Scientist: The target is a thioesterase domain-containing protein from Actinomycetes: MTDLTREAASAFVAAAGLELDEVSGTKVVGHIDLSADHHTPWGVVHGGVYTTAVESAASIGASTAVADRGEFAVGVHNGTDFLRARTEGRVDVVAVPIQQGRVQQLWSVVITATDTGKEVARGQVRLQNVPMPGSK

The starting nanobody is: EVQLVESGGGLVQAGESLRLSCAASGSISVFLFWGWYRQPPGKQREGVAAIILGTPEQYAESVKGRFAISKANAKNTVYLQMNSLRPEDTAVYYCKVANFNKEYWGQGTQVTVSS

This is the structural model for those sequences.
Amino acid sequence: MTDLTREAASAFVAAAGLELDEVSGTKVVGHIDLSADHHTPWGVVHGGVYTTAVESAASIGASTAVADRGEFAVGVHNGTDFLRARTEGRVDVVAVPIQQGRVQQLWSVVITATDTGKEVARGQVRLQNVPMPGSK
Amino acid sequence: EVQLVESGGGLVQAGESLRLSCAASGSISVFLFWGWYRQPPGKQREGVAAIILGTPEQYAESVKGRFAISKANAKNTVYLQMNSLRPEDTAVYYCKVANFNKEYWGQGTQVTVSS
Repeated sequence: MTDLTREAASAFVAAAGLELDEVSGTKVVGHIDLSADHHTPWGVVHGGVYTTAVESAASIGASTAVADRGEFAVGVHNGTDFLRARTEGRVDVVAVPIQQGRVQQLWSVVITATDTGKEVARGQVRLQNVPMPGSK
Repeated sequence: EVQLVESGGGLVQAGESLRLSCAASGSISVFLFWGWYRQPPGKQREGVAAIILGTPEQYAESVKGRFAISKANAKNTVYLQMNSLRPEDTAVYYCKVANFNKEYWGQGTQVTVSS
């Protein structure tokens, strides 16, 4: 890949609206400002928004954890539970590892409504550490 | 919101080296892309080097083997080491960082390479 104009993320990933506040190999913190752009036809936030945020946050943290080894992390399972319906407002996204092995990682991601403190969604992502594509 | 300030530019002779720095007003660890661009006189801005999370460092063909990008998260700084400089490397150099929805640019620093 020699095109240096490539966007950091696809339109699909960007549409979830995850904004990153803290990133390390052991923690990712972000937020989403939920709006009508995230809605199902029934006027509530589509659960896929949360699943996408769970995947992105876990993938970023896991890849950050192994980047110094010339690796990144590829998701192999995402289990996300949707706990409370919402139509709008800020949610906080917090990802932390449960296990960081040589070959695989397991990350926990909890999404919480900023105004109430209640969980809106929670998930786990299993990832496999793999060599960066196209490396030397 | 983050602000970026490039430094380290100047006038040098062909064959010499310069190191550019891009100091951020906040954490650079929250980005997925860290890169350098340049705008030669009378030309459009072009990509020079980039770090993208999960990929090897990327370089324009014209600078491969001569330039090296790096970053120090602890110092909130992105670097461009420029070796074996040529007159065609003369340009204003810009730093860029980006994540999913936002990108930020520095003001640029002039690099002039005389023959």

With each chain numbered sequentially, how does the binder sit?

Colleague: All structures and binding outcomes here come from computer modelling, not measurement. In CDR3, the binder's F100 rests against a largely hydrophobic patch formed by target A9, V13, L18, L20, S56 and I60, while its N101 hydrogen-bonds to the target's A14 backbone. In CDR1, V30 lies along the target strand from L20 to V23. In CDR2, L53 meets target helix residues I60 and S63.

Scientist: What does the binder substitution S29->Y in CDR1 do?

Colleague: The modelled interface deteriorates sharply. Serine only grazes target V23, and with tyrosine the binder has no reliable placement. There may be too little room for a ring beside the strand.

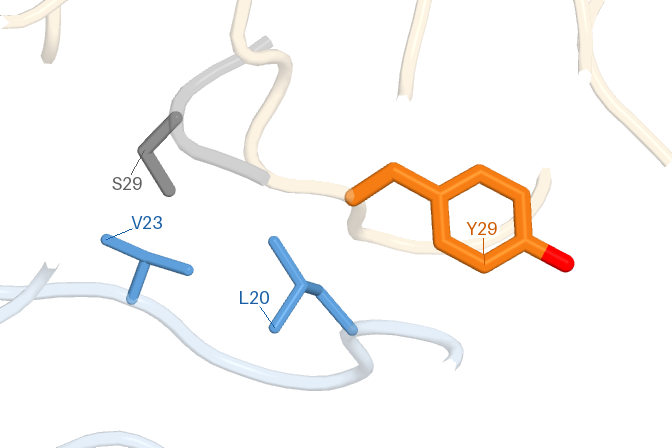
S29->Y overlaid on the earlier pose near target L20 and V23, with the old side chain gray, the new one orange and target residues blue. Here and below, any dashes link polar atoms that lie close in one sampled model; the text goes by what most predictions agree on, which may be fewer bonds.

Scientist: And Q58->E in CDR2?

Colleague: Predicted binding is essentially unchanged. Glutamine rests on target M1, whereas glutamate hydrogen-bonds to the target's T2 backbone, and binder F33 picks up target L4. The exchange seems even, and the starting design remains the parent, the best so far, on which each candidate is built.

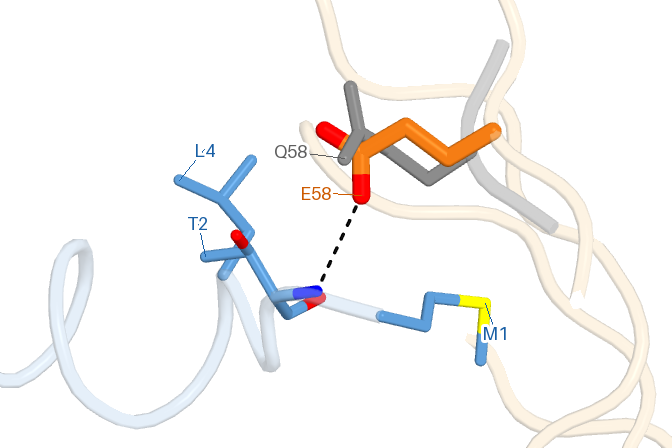
Q58->E near target M1, T2 and L4.

Scientist: What about T55->R in CDR2 with F100->R?

Colleague: Predicted binding is much weaker. R55 forms a salt bridge with target E7, but R100 keeps only A9 and V13 of the target patch. Putting a charge on that greasy surface is probably costly, although the two substitutions can't be separated.

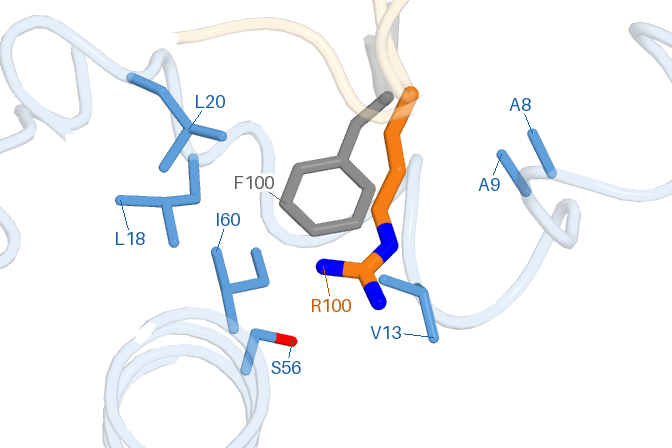
F100->R with target A9, V13, L18, L20 and I60.

Scientist: And F100->A alone?

Colleague: The modelled interface deteriorates greatly, leaving no dependable pose. A methyl group presumably can't cover the patch as the ring does, which suggests that this position anchors the binder.

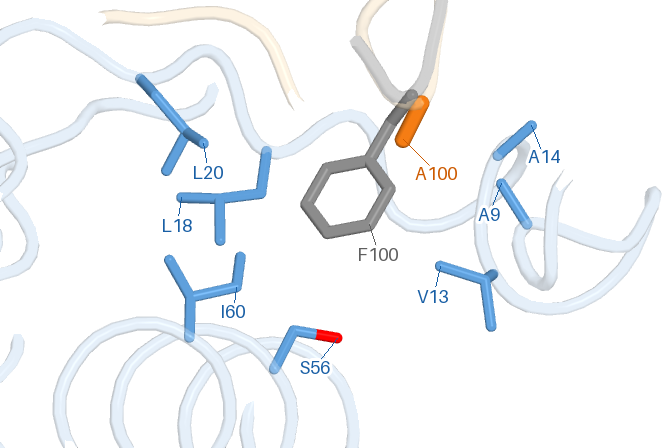
F100->A with target V13, L18, L20 and I60.

Scientist: How does F31->L in CDR1 fare with P56->H in CDR2?

Colleague: The modelled interface improves, making this the parent. Binder position 31 has no consistent contact either way. Histidine keeps proline's contact with target M132 and trades P133 for A67. The pose also shifts: binder L32 gains target V23, F33 gains E7, and L53 leaves I60 and gains A67. The new seating may explain the gain, but neither substitution can take sole credit.

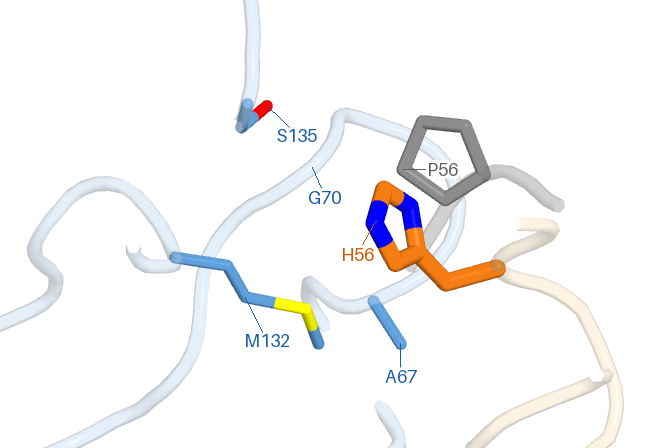
P56->H near target A67 and M132, with the old binder overlaid on the new pose.

Scientist: What happens with V30->Y and L53->D?

Colleague: Predicted binding is far weaker, and the pose becomes uncertain. In the parent, V30 forms a backbone hydrogen bond with target L20 and lies against the strand, while L53 covers target S63, T64 and A67. Tyrosine could crowd the strand, aspartate could bury a charge against the helix, or both.

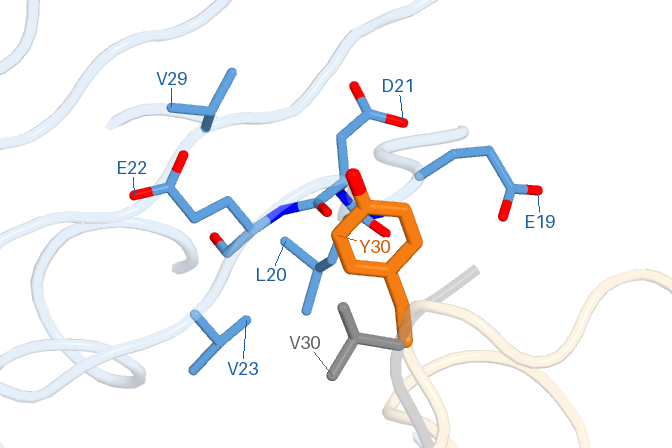
V30->Y overlaid on the earlier pose beside target L20, D21, E22 and V23.

Scientist: What does F100->I do?

Colleague: Predicted binding is stronger, and this candidate becomes the parent. Isoleucine gives up target S56 and A9, including a backbone hydrogen bond to the latter, but keeps V13, L20 and I60 and adds L18. Binder I28 and N101 also gain contacts with target E19. A branched aliphatic side chain seems to fit the patch better, perhaps letting its neighbours settle against the strand.

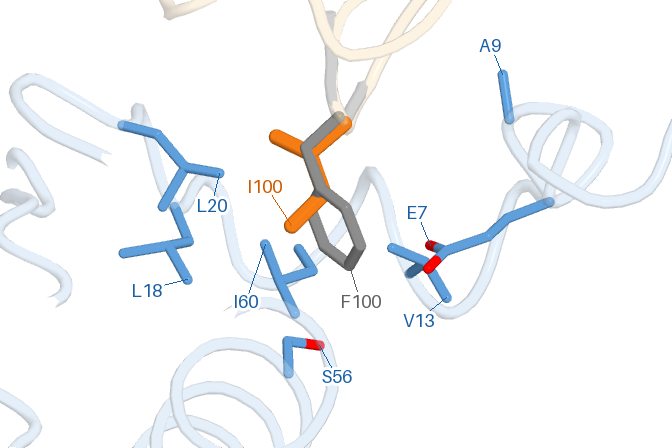
F100->I among target V13, L18, L20 and I60.

Scientist: And S29->E with N101->Q?

Colleague: The modelled interface deteriorates. S29 now touches target E19 and hydrogen-bonds to the L20 backbone, whereas glutamate loses that bond and puts a like charge beside E19. Q101 reaches the target's G17 backbone but loses asparagine's bond to E19. Repulsion and lost bonds could both contribute.

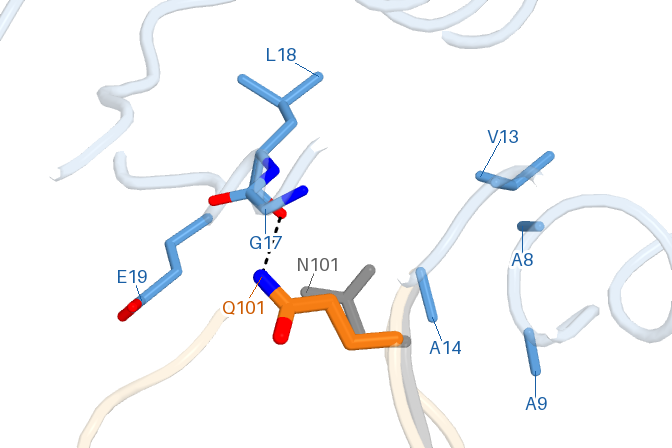
N101->Q near target A14, G17, L18 and E19.

Scientist: What about A98->K in CDR3?

Colleague: Predicted binding stays about level. Neither side chain holds a lasting contact in this comparison, so the added charge apparently finds no partner. The parent stays.

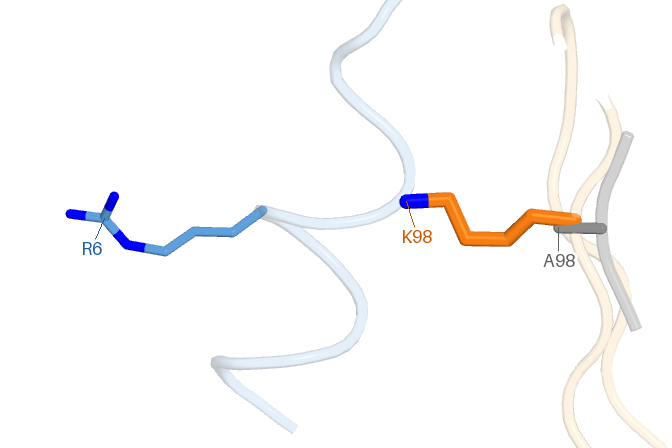
A98->K with target R6.

Scientist: How about I28->K in CDR1 together with Q58->E?

Colleague: The modelled interface improves, and both substitutions pass into the parent. Q58 only brushes the target, while E58 rests on target T2 and hydrogen-bonds to its side chain and backbone. K28 has less contact with target E19 than isoleucine does, though its charge may suit that acidic strand. Q58->E alone is neutral in the starting design, so the gain could come from lysine, the changed setting or the combination.

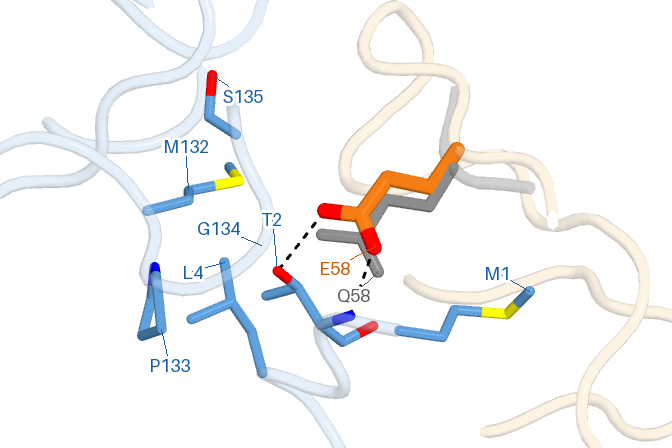
Q58->E near target M1, T2, L4 and P133.

Scientist: What comes of I52->F in CDR2 with I100->Y?

Colleague: Predicted binding is weaker. F52 touches target R6 in place of T2 and L4. Y100 hydrogen-bonds to target S56 and the A9 backbone but loses L18 and L20. Even a new salt bridge from binder E58 to target R6 doesn't compensate, so the lost packing at either position may matter more than the polar gains.

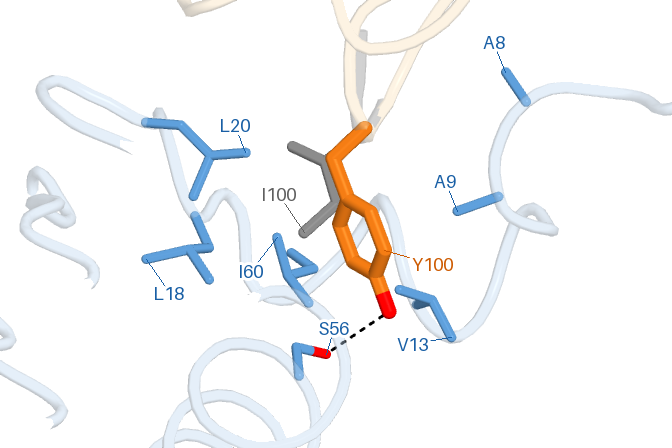
I100->Y with target A9, V13, L18, L20, S56 and I60.

Scientist: And I100->L?

Colleague: The modelled interface holds steady. Leucine meets the same target residues, V13, L18, L20 and I60, suggesting that size and aliphatic character matter more than where the chain branches. The parent keeps isoleucine.

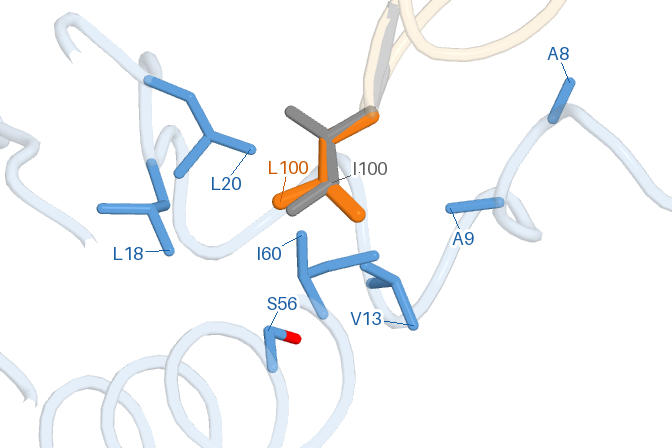
I100->L among target V13, L18, L20 and I60.

Scientist: What about S29->T with L53->M?

Colleague: The modelled interface deteriorates markedly. T29 still touches target E19 but loses serine's bond to the L20 backbone. Leucine sits against target L4, S63, T64 and A67, while methionine only skims the helix. Both substitutions look conservative, yet threonine's extra methyl and methionine's longer, flexible chain could each spoil a close fit.

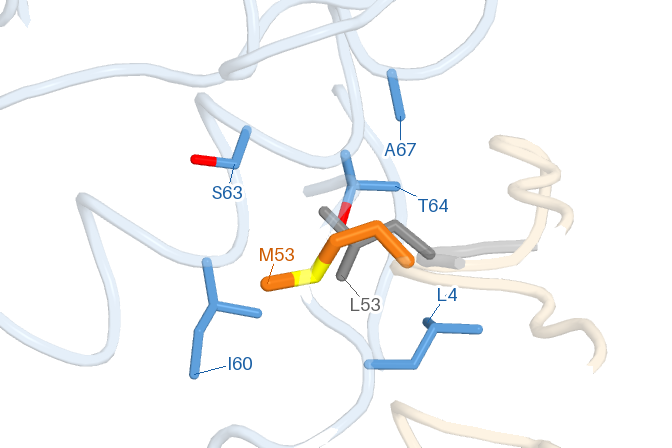
L53->M near target L4, S63, T64 and A67.

Scientist: And T55->N with N99->I in CDR3?

Colleague: Predicted binding is much weaker. T55 rests on target D68 and hydrogen-bonds to its backbone, whereas asparagine hardly reaches it. Position 99 loses a faint contact with target T5, and binder N101 loses its bond to the target's L18 backbone. Either loop could be responsible.

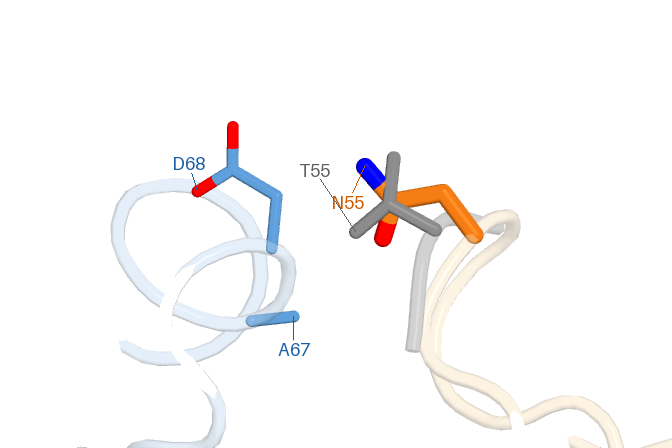
T55->N beside target A67 and D68.

Scientist: What does F33->R in CDR1 do?

Colleague: Predicted binding hardly moves. Phenylalanine only grazes target T2, so little is lost. Arginine lies near the like-charged target R6, while binder E103 gains a hydrogen bond to the target's A8 backbone. These may offset each other, and the parent is retained.

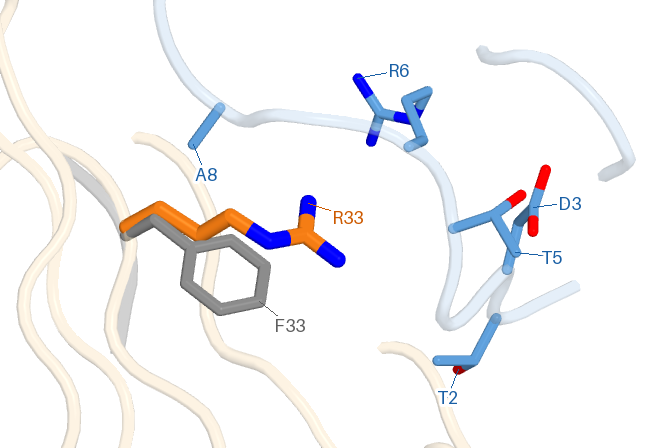
F33->R near target T2, D3 and R6.

Scientist: And F33->Y with N101->Y?

Colleague: The modelled interface deteriorates. Y33 remains marginal. Y101 keeps the bond to the target's L18 backbone and adds packing on V13 and L18, but loses the bond to E19. Meanwhile binder I100 loses those same V13 and L18 contacts. The ring at 101 may displace its neighbour, though it isn't tested alone.

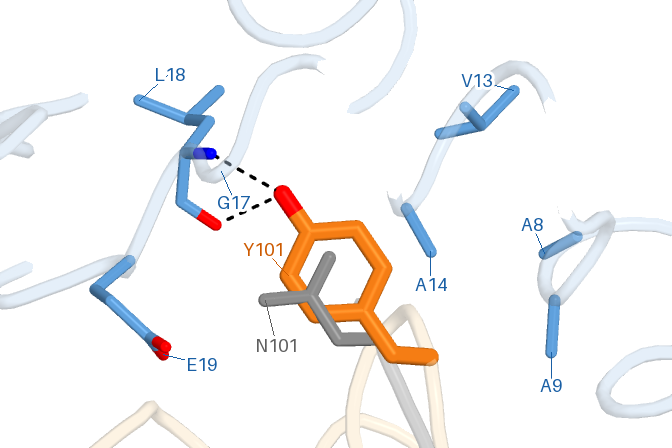
N101->Y near target V13, A14, L18 and E19.

Scientist: Which design comes out best overall?

Colleague: The one carrying I28->K, F31->L, P56->H, Q58->E and F100->I, with a confidently modelled interface and far stronger predicted binding than the start: EVQLVESGGGLVQAGESLRLSCAASGSKSVLLFWGWYRQPPGKQREGVAAIILGTHEEYAESVKGRFAISKANAKNTVYLQMNSLRPEDTAVYYCKVANINKEYWGQGTQVTVSS

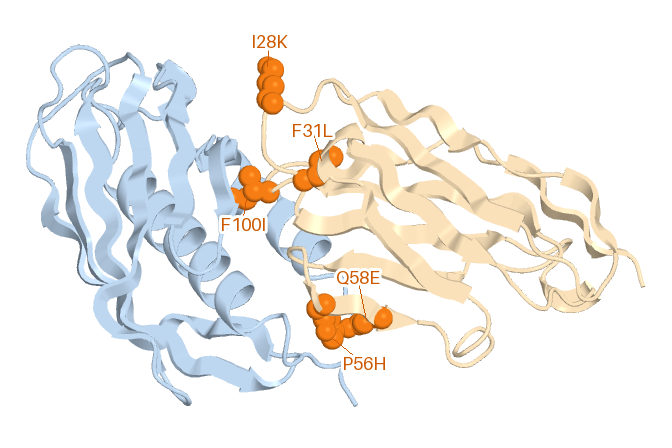
The final complex, with the target pale blue, the binder pale orange and side chains that differ from the start as orange spheres.

Scientist: So what does this target want from a binder?

Colleague: The predictions favor a medium aliphatic side chain, isoleucine or leucine, at binder position 100, against target V13, L18, L20 and I60. Along the target strand, they favor compact binder residues: S29 and V30 bonding to the L20 backbone, L32 packing on L20 and V23, and N101 bonding to the L18 backbone and E19. In CDR2, the best design places L53 against the target helix, T55 on the D68 backbone, H56 against A67 and M132, and I52 and E58 on T2. Binder positions 33 and 98 appear more tolerant.

They disfavor alanine at binder position 100 and tyrosine at 29. With less certainty, because the substitutions come in pairs, they also argue against arginine or tyrosine at 100, rings at 30, 52 or 101, negative charge beside target E19, and replacing binder L53 or T55. An added salt bridge or hydrogen bond is no guarantee of stronger predicted binding when it comes at the expense of hydrophobic packing.